Q: The target is a lipase/lipooxygenase-like calcium-binding lipoprotein from Prolixibacteraceae.

Target sequence: MKYLFSFLLLALVLFSCSNDDEYTNEQTLKIVVEYSGDLDMFEGMIVLSADRGADITGSDNLVLTDGDQNVYSTGYIPIDNDTQEFYTEGAEAFTAAFYVDVLDGLSESEPASLSADVSFFIDNKLISITSFEVFNGSDNTNYFYYKLDALLGKAYVFNTYIAGWNEL

Starting minibinder: MEFLKLRSRLSRMSKKERVKEIKRMFVEVVKALQNSSDDDDEDYEEVMELMDEFKEFIEKLLKEDNE

Predicted starting complex, target first:
């Protein structure tokens, strides 16, 4: 009984390995943003691009903005959902950029902050988590650039000091 | 001359026009990032130029809104 069950499990693994080439050719890359803080005081825009002509799936507001370079945008809208997911299949590189600022008419002296956790997945395996914060009246940066690389299995943030990508 | 030209353009922009320009510039940065190569210094120089232009535009908007 033990040996029969073990043999069956081994056979299943071997069959899976025989088909891995076709299965591994279409990895799913996913980027999830989770906002917290004073969401109703902020608006933002998410711009995404995937290589190899891969379609990007996301919120209803996500539209193809540049067909030649396969660039999608949510538009610049109030942040009314605390969680958004974006995914693509078959791309080797998945680029996501975030721009966030306070709503027009908010007083400079009114305290407001927004935090975002950005998570990166390849085939539902978590690769990395990073975060950013935006404040009203802050002199911090309001824009953030990320990349998920399927070939290297790594996520990156663009660093303007070195003019290049830093591993997350 | 370039400073006066930039200030005049920004002071005439409505919110709708400012948001449209933000989207346009930010999309151009993303296009440049998507096409960049680790071994191509010229691509990163273009990316940095676009990012600096975007940063300068955003800083002008924040300054104008505060005044």
């Amino acid at each position: 009984m033990k040996y029969l069950f073990s043999f069956l499990l081994l056979a299943l693994v071997l069959f899976s390995c025989s088909n891995d080439d076709e299965y591994t050719n279409e990895q799913t890359l996913k980027i999830v943003v989770e906002y917290s803080g004073d969401l109703d005081m902020f608006e933002g825009m998410i711009v995404l691009s995937a290589d190899r002509g891969a379609d990007i799936t996301g919120s209803d507001n996500l539209v193809l903005t540049d067909g030649d370079q396969n660039v999608y945008s949510t538009g610049y809208i109030p942040i009314d959902n605390d969680t958004q997911e974006f995914y693509t299949e078959g791309a080797e590189a998945f680029t996501a950029a975030f721009y966030v600022d306070v709503l027009d008419g908010l007083s400079e002296s009114e305290p407001a902050s927004l935090s975002a956790d950005v998570s990166f997945f390849i085939d539902n395996k978590l690769i990395s988590i990073t975060s950013f914060e935006v404040f009203n009246g802050s002199d911090n940066t309001n824009y953030f650039y990320y990349k998920l690389d399927a070939l290297l299995g790594k996520a990156y943030v663009f660093n303007t000091y070195i003019a290049g990508w830093n591993e997350l | 001359m370039e400073f006066l030209k930039l200030r005049s353009r920004l002071s005439r922009m409505s919110k709708k026009e400012r948001v449209k320009e933000i989207k346009r510039m930010f999309v151009e940065v993303v296009k440049a990032l998507q096409n960049s190569s680790d071994d191509d210094d010229e691509d990163y120089e273009e990316v940095m130029e676009l990012m600096d232009e975007f940063k300068e535009f955003i800083e002008k908007l924040l300054k104008e809104d505060n005044e």

All structures and binding outcomes here are computed predictions, not experimental measurements.

In the binder's second helix, Val30 touches target Val47, while Gln34 and Asn35 hydrogen-bond to target Thr95 and Gln69. Phe54, in the third helix, rests on target Tyr99 and Tyr143. Would V30L/Q34K/N35L/F54V be preferred over the starting design?

A: No, the starting design is predicted to bind far better, and it stays. The mutant has no reliable pose. Lost hydrogen bonds or aromatic packing could be responsible, but the four substitutions cannot be separated.

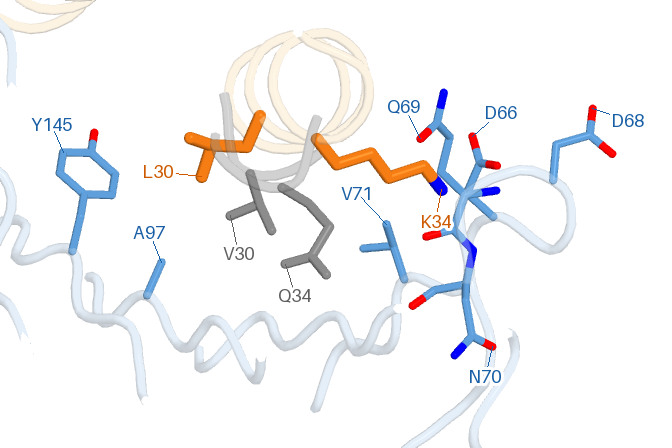
Q34K and V30L are overlaid on the earlier pose near target Gln69, Val71, Ala97 and Tyr145, with old side chains gray, new ones orange and target residues blue. The close-ups each come from a single predicted structure, whose polar contacts are dashed; some don't hold up in repeat predictions, and the text doesn't count them.

Q: Binder Phe26, in the second helix, contacts target Met45, Val47, Ala97, Phe98, Tyr99, Tyr143 and Tyr145. Does F26L improve affinity?

A: Yes, predicted affinity improves, making this the best design so far. Leu26 touches only target Val47 and Ala97, while binder Leu33 gains target Thr95. A smaller hydrophobic side chain may let the helix settle better against the strands.

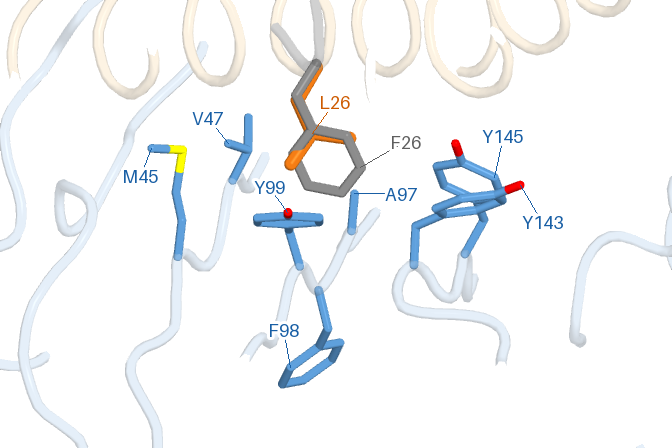
F26L is shown with target Met45, Val47, Ala97, Tyr99 and Tyr145.

Q: Further along, binder Leu33 lies against target Thr95, Tyr145, Phe158 and Trp165. How does L33F affect binding strength?

A: Predicted strength falls sharply, so Leu33 stays. No dependable pose emerges; perhaps a rigid ring fits poorly among these aromatics.

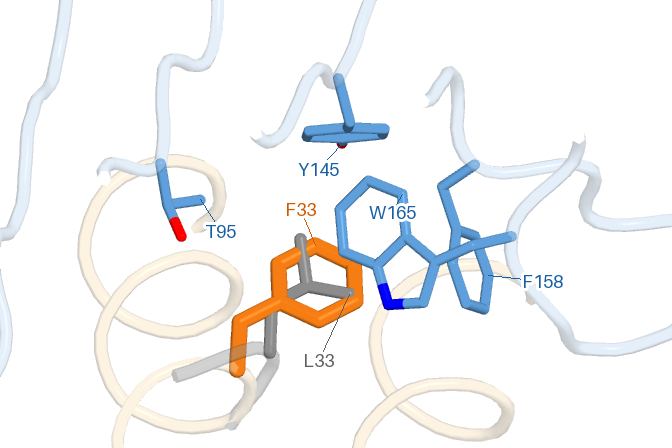
L33F is shown with target Thr95, Tyr145, Phe158 and Trp165.

Q: Binder Gln34 touches target Ser49 and hydrogen-bonds to Thr95, while binder Phe54 meets the target's two tyrosines. Is Q34H/F54W tighter, looser or the same?

A: Much looser in the model, and it is dropped. The pose shifts. His34 keeps the hydrogen bond and adds one to the target's Asp51 backbone, but Trp54 has no stable contact. Losing that tyrosine packing may outweigh the gain.

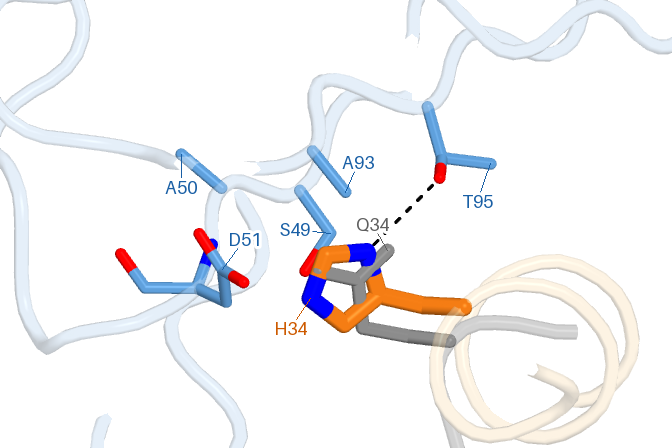
Q34H is shown with target Ser49, Ala50, Asp51, Ala93 and Thr95.

Q: In the binder's third helix, Met51 touches target Tyr145 and Phe158, and Leu62 grazes target Asp101. Would M51V/L62R give a stronger or weaker binder?

A: Stronger, as predicted, and both substitutions carry forward. Val51 contacts target Tyr145 and Thr160. Arg62 hydrogen-bonds to target Asn142 and the backbone of Ser138 and Asn140. A long hydrogen-bond donor plausibly suits this polar loop, though either substitution could account for the gain.

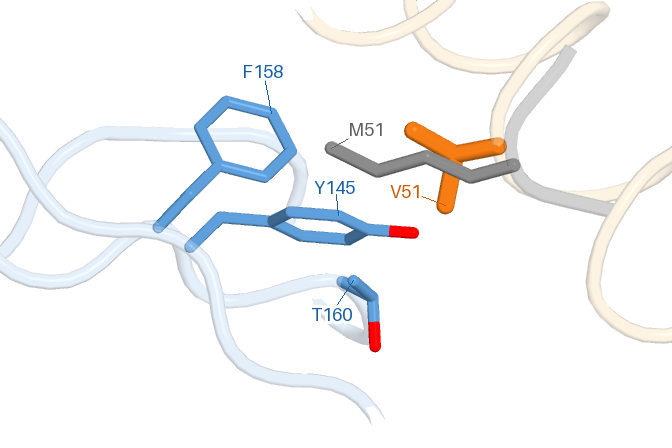
M51V is shown with target Tyr145, Phe158 and Thr160.

Q: Binder Lys23 touches target Met45, while binder Leu6, Asp38 and Asp65 make no lasting contact. How does L6V/K23E/D38L/D65K bind compared with the best design so far?

A: It is predicted to bind more tightly, and all four are kept. Leu38, in the loop after the second helix, nestles against target Lys147, Asp149, Leu152, Tyr156 and Trp165. Glu23 adds a hydrogen bond to target Ser73, Lys65 skims target residues 101–103, and Val6 stays clear. Covering a partly hydrophobic patch and removing an acid near target Asp149 may help, but no substitution is isolated.

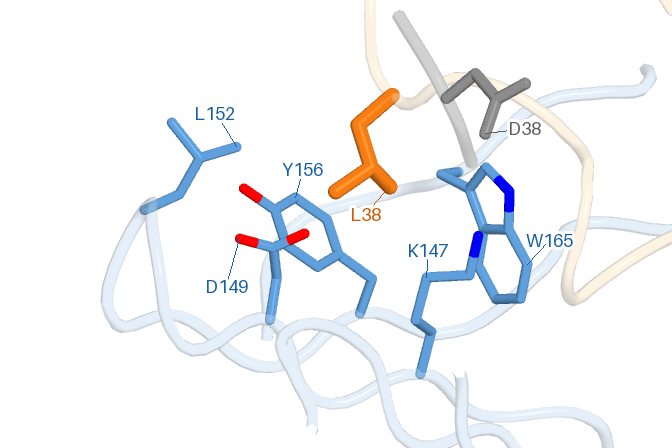
D38L is shown with target Lys147, Asp149, Leu152, Tyr156 and Trp165, the old binder overlaid on the new pose.

Q: Binder Leu26 now touches target Met45, Val47, Ala97 and Tyr145, and binder Leu33 touches target Tyr145, Phe158 and Trp165. Would L26F/L33F be preferred?

A: No, the best design so far is predicted to bind better, so both leucines remain. Phe26 reaches more target residues and Phe33 keeps the old contacts, so the contacts do not explain the drop. It does agree with the earlier single substitutions, which favor leucine at both positions.

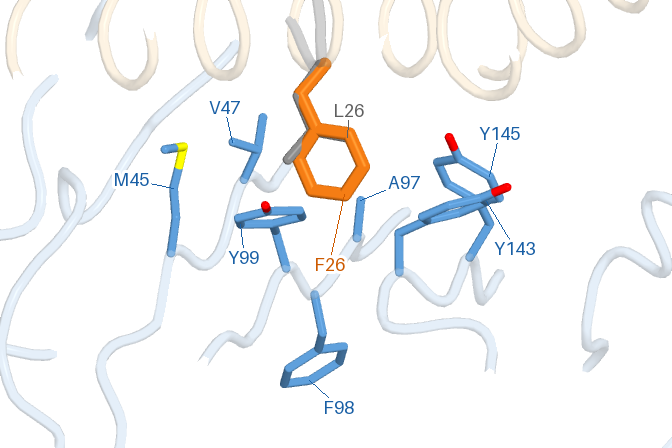
L26F is shown with target Val47, Ala97, Tyr99, Tyr143 and Tyr145.

Q: Binder Arg18 forms a salt bridge with target Asp104. Binder Ile22 touches target Met45 and Tyr99, Val27 touches target Val71, and Phe54 still meets the tyrosines. Does R18G/I22L/V27I/F54R improve affinity?

A: No, predicted affinity drops steeply, and it is discarded. Leu22 keeps its partners and Ile27 adds target Thr65, but Gly18 and Arg54 lose contact. Glycine may also destabilize the helix. Every Phe54 replacement so far accompanies a large loss, though never alone.

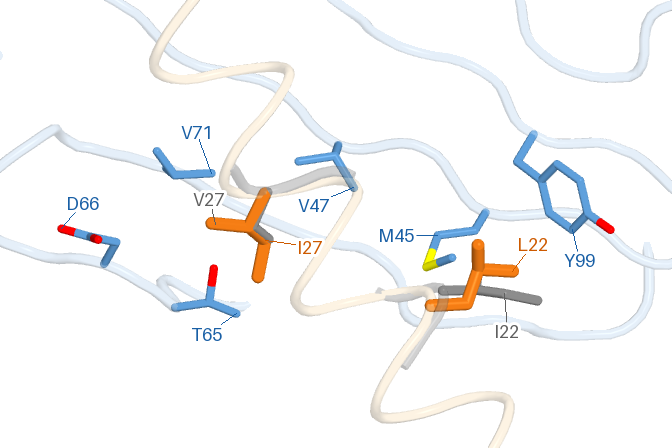
V27I and I22L are shown with target Met45, Thr65, Val71 and Tyr99.

Q: Binder Lys20, in the second helix, has no consistent target partner. What is the impact of K20E?

A: Predicted binding strength is essentially unaffected, and Lys20 stays. Glu20 also lies clear of the target, which probably explains why reversing the charge matters little.

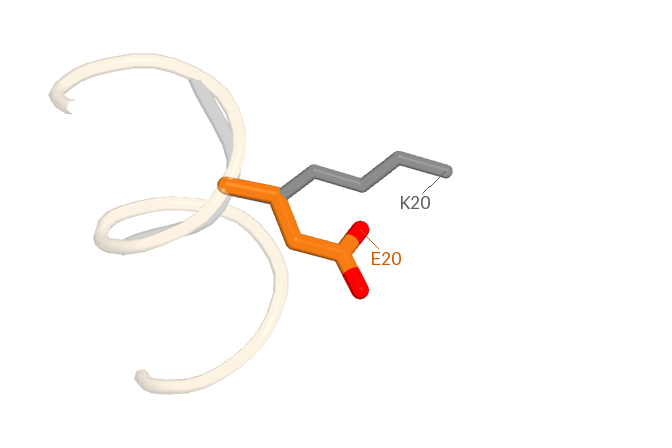
K20E is shown with no target residue near enough to draw.

Q: Binder Lys31 forms a salt bridge with target Asp66, and Leu38 covers the patch around target Trp165. Binder Val51 and Asn66 touch target Thr160 and Glu108, respectively. What is the verdict on K31W/L38Y/V51A/N66R?

A: About the same in the model, so none is adopted. Trp31 loses the bridge and Ala51 makes only slight contact. Tyr38 adds a hydrogen bond to target Asp149, and Arg66 pairs with target Asp139. Gains and losses may cancel.

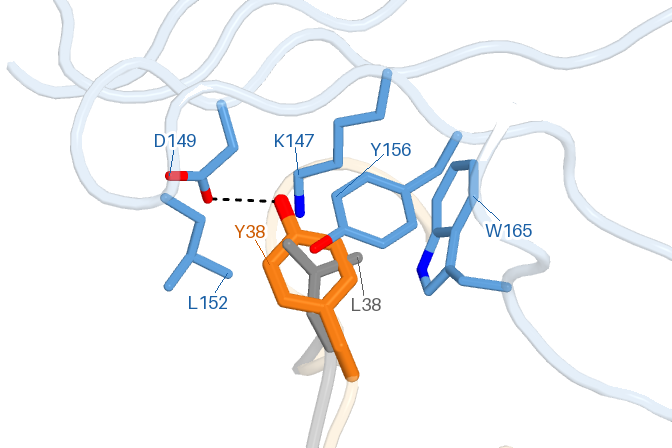
L38Y is shown with target Lys147, Asp149, Leu152, Tyr156 and Trp165.

Q: Binder Arg18 and Lys31 hold their salt bridges, Asn35 hydrogen-bonds to target Gln69, and Arg62 to target Asn140 and Asn142. Is R18T/K31E/N35M/R62K stronger or weaker?

A: Neither; predicted binding is comparable, and the best design so far stands. Both bridges and the Gln69 bond disappear, and Glu31 sits near the like-charged target Asp66, suggesting these interactions are dispensable. Lys62 preserves arginine's hydrogen bonds.

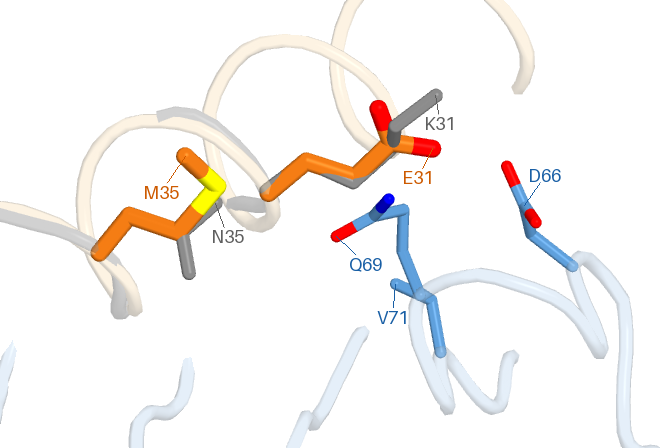
K31E and N35M are shown with target Asp66, Gln69 and Val71.

Q: In the binder's loop, Ser36 hydrogen-bonds to target Trp165 and, through its backbone, to target Lys147. How does S36A compare?

A: It is expected to bind about as well, and Ser36 stays. Ala36 keeps only the backbone bond, so the hydroxyl seems to add little.

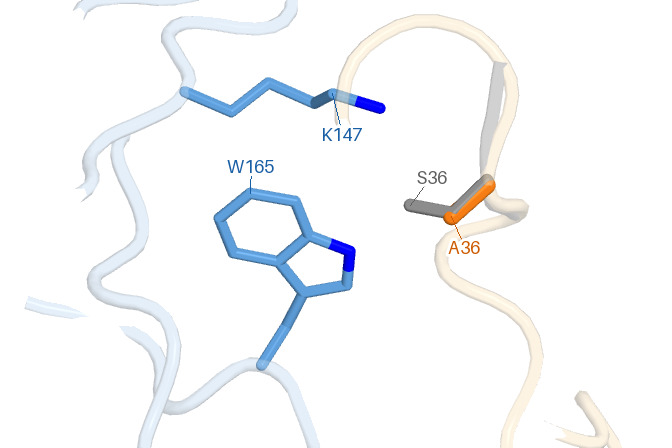
S36A is shown with target Lys147 and Trp165.

Q: Binder Leu33 sits among the target's aromatics, Asn35 and Ser36 make their hydrogen bonds, and Met48 touches target Phe158, Thr160 and Ala163. Would L33N/N35L/S36L/M48R be preferred?

A: No, the best design so far binds better in the prediction and is retained. Asn33 loses target Tyr145 and Phe158, and Arg48 keeps only target Ala163. Leu35 and Leu36 trade side-chain hydrogen bonds for packing. Since those bonds seemed dispensable earlier, polar residues on the aromatic patch are the likelier cause.

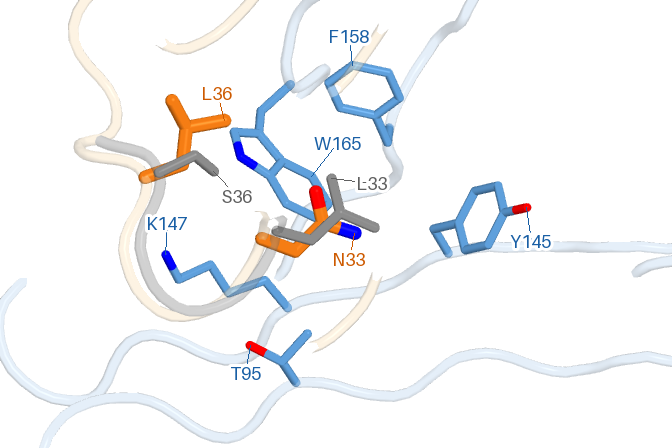
L33N and S36L are shown with target Tyr145, Lys147, Phe158 and Trp165.

Q: Binder Lys31 contacts target Asp66, Gln69 and Val71, and binder Val47, in the third helix, touches target Phe158. Does K31I/V47L improve affinity?

A: No, predicted affinity is steady, and neither is kept. Ile31 retains target Gln69 and Val71, and Leu47 retains target Phe158. Again the salt bridge appears optional.

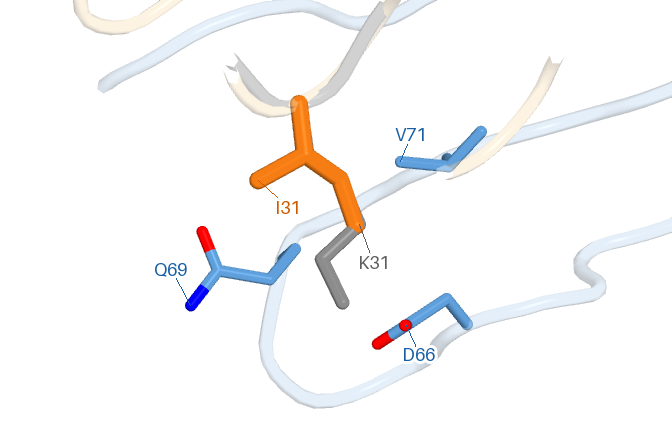
K31I is shown with target Asp66, Gln69 and Val71.

Q: Binder Val29, in the second helix, leans on target Tyr145. What does V29A do to binding strength?

A: It is predicted to be about unchanged, so Val29 stays. Ala29 still reaches the tyrosine, suggesting a methyl group suffices.

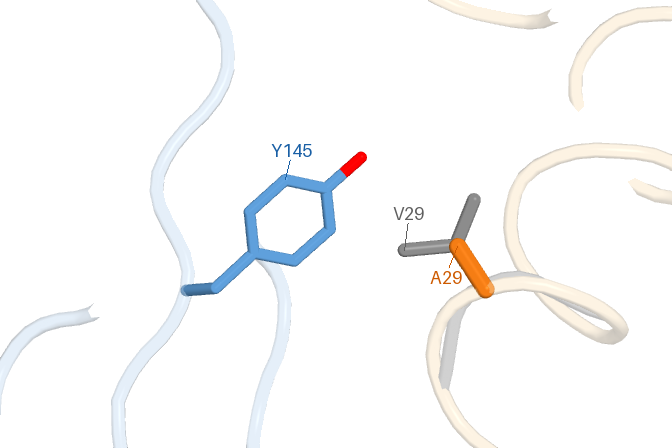
V29A is shown with target Tyr145.

Q: Binder Val19 touches target Tyr76, and binder Asn66 touches target Glu108. Is V19I/N66K tighter, looser or the same?

A: The same in the model, and it is not adopted. Ile19 preserves the hydrophobic contact, while Lys66 only brushes the glutamate, probably too lightly for its charge to help.

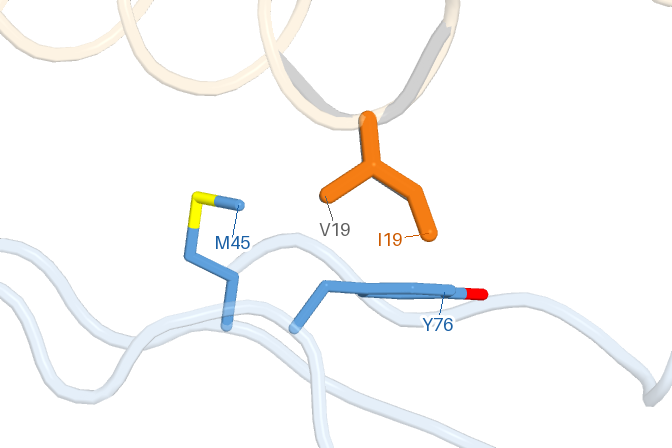
V19I is shown with target Met45 and Tyr76.

Q: Binder Lys31 pairs with target Asp66. In the binder's loop, Ser36, Leu38 and Tyr44 all contact target Trp165, with Tyr44 also touching target Phe158, Ala163 and Gly164. Is K31I/S36A/L38P/Y44I stronger or weaker?

A: Neither; predicted binding is comparable, and the best design so far stays. Ile31 loses the bridge, Ala36 and Pro38 hardly reach the target, and Ile44 keeps only target Ala163. New packing by binder Val30 and Leu33 may compensate, but the result cautions against crediting Leu38 alone for the earlier gain.

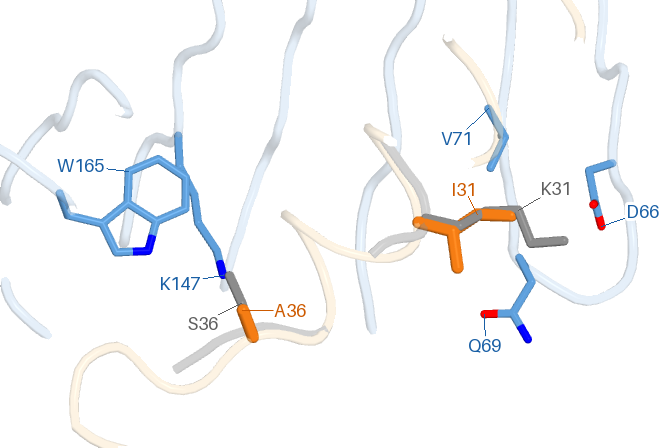
K31I and S36A are shown with target Asp66, Gln69, Val71, Lys147 and Trp165.

Q: Which design is best overall?

A: The one carrying L6V/K23E/F26L/D38L/M51V/L62R/D65K. It is predicted to bind far better than the start, with a confidently modelled interface.

Final sequence: MEFLKVRSRLSRMSKKERVKEIERMLVEVVKALQNSSLDDDEDYEEVMELVDEFKEFIEKLRKEKNE

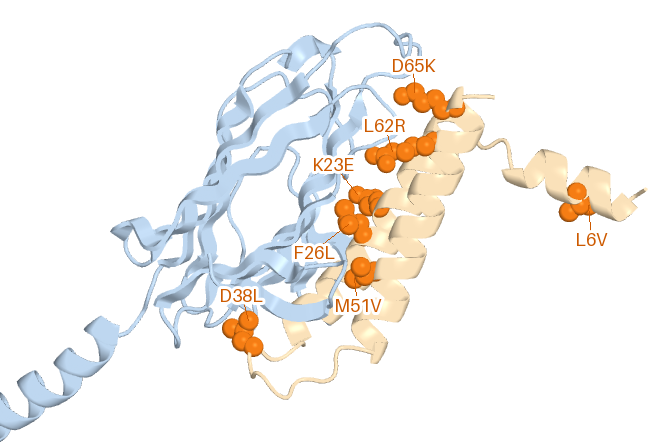
The final complex shows the target in pale blue and the binder in pale orange, with side chains changed from the start as orange spheres.

Q: What does this target want from a binder?

A: The predictions favor two helices laying hydrophobic side chains across the target's strands. The clearest preferences are leucine over phenylalanine at binder position 26, by target Val47 and Ala97, and at 33, against target Tyr145, Phe158 and Trp165.

Less certainly, because they changed only in combinations, the predictions favor binder Phe54 on target Tyr99 and Tyr143, Gln34 hydrogen-bonding to target Thr95, and Met48 on target Phe158. Binder Glu23, Leu38, Val51 and Arg62 arrived with predicted gains, and lysine also appears to serve at 62.

Binder positions 20, 29, 31 and 36 look tolerant, and the salt bridges from 18 and 31 seem optional. The predictions argue against extra bulk at 26 or 33 and, more tentatively, against replacing Phe54 or Gln34 or putting polar side chains at 33 and 48.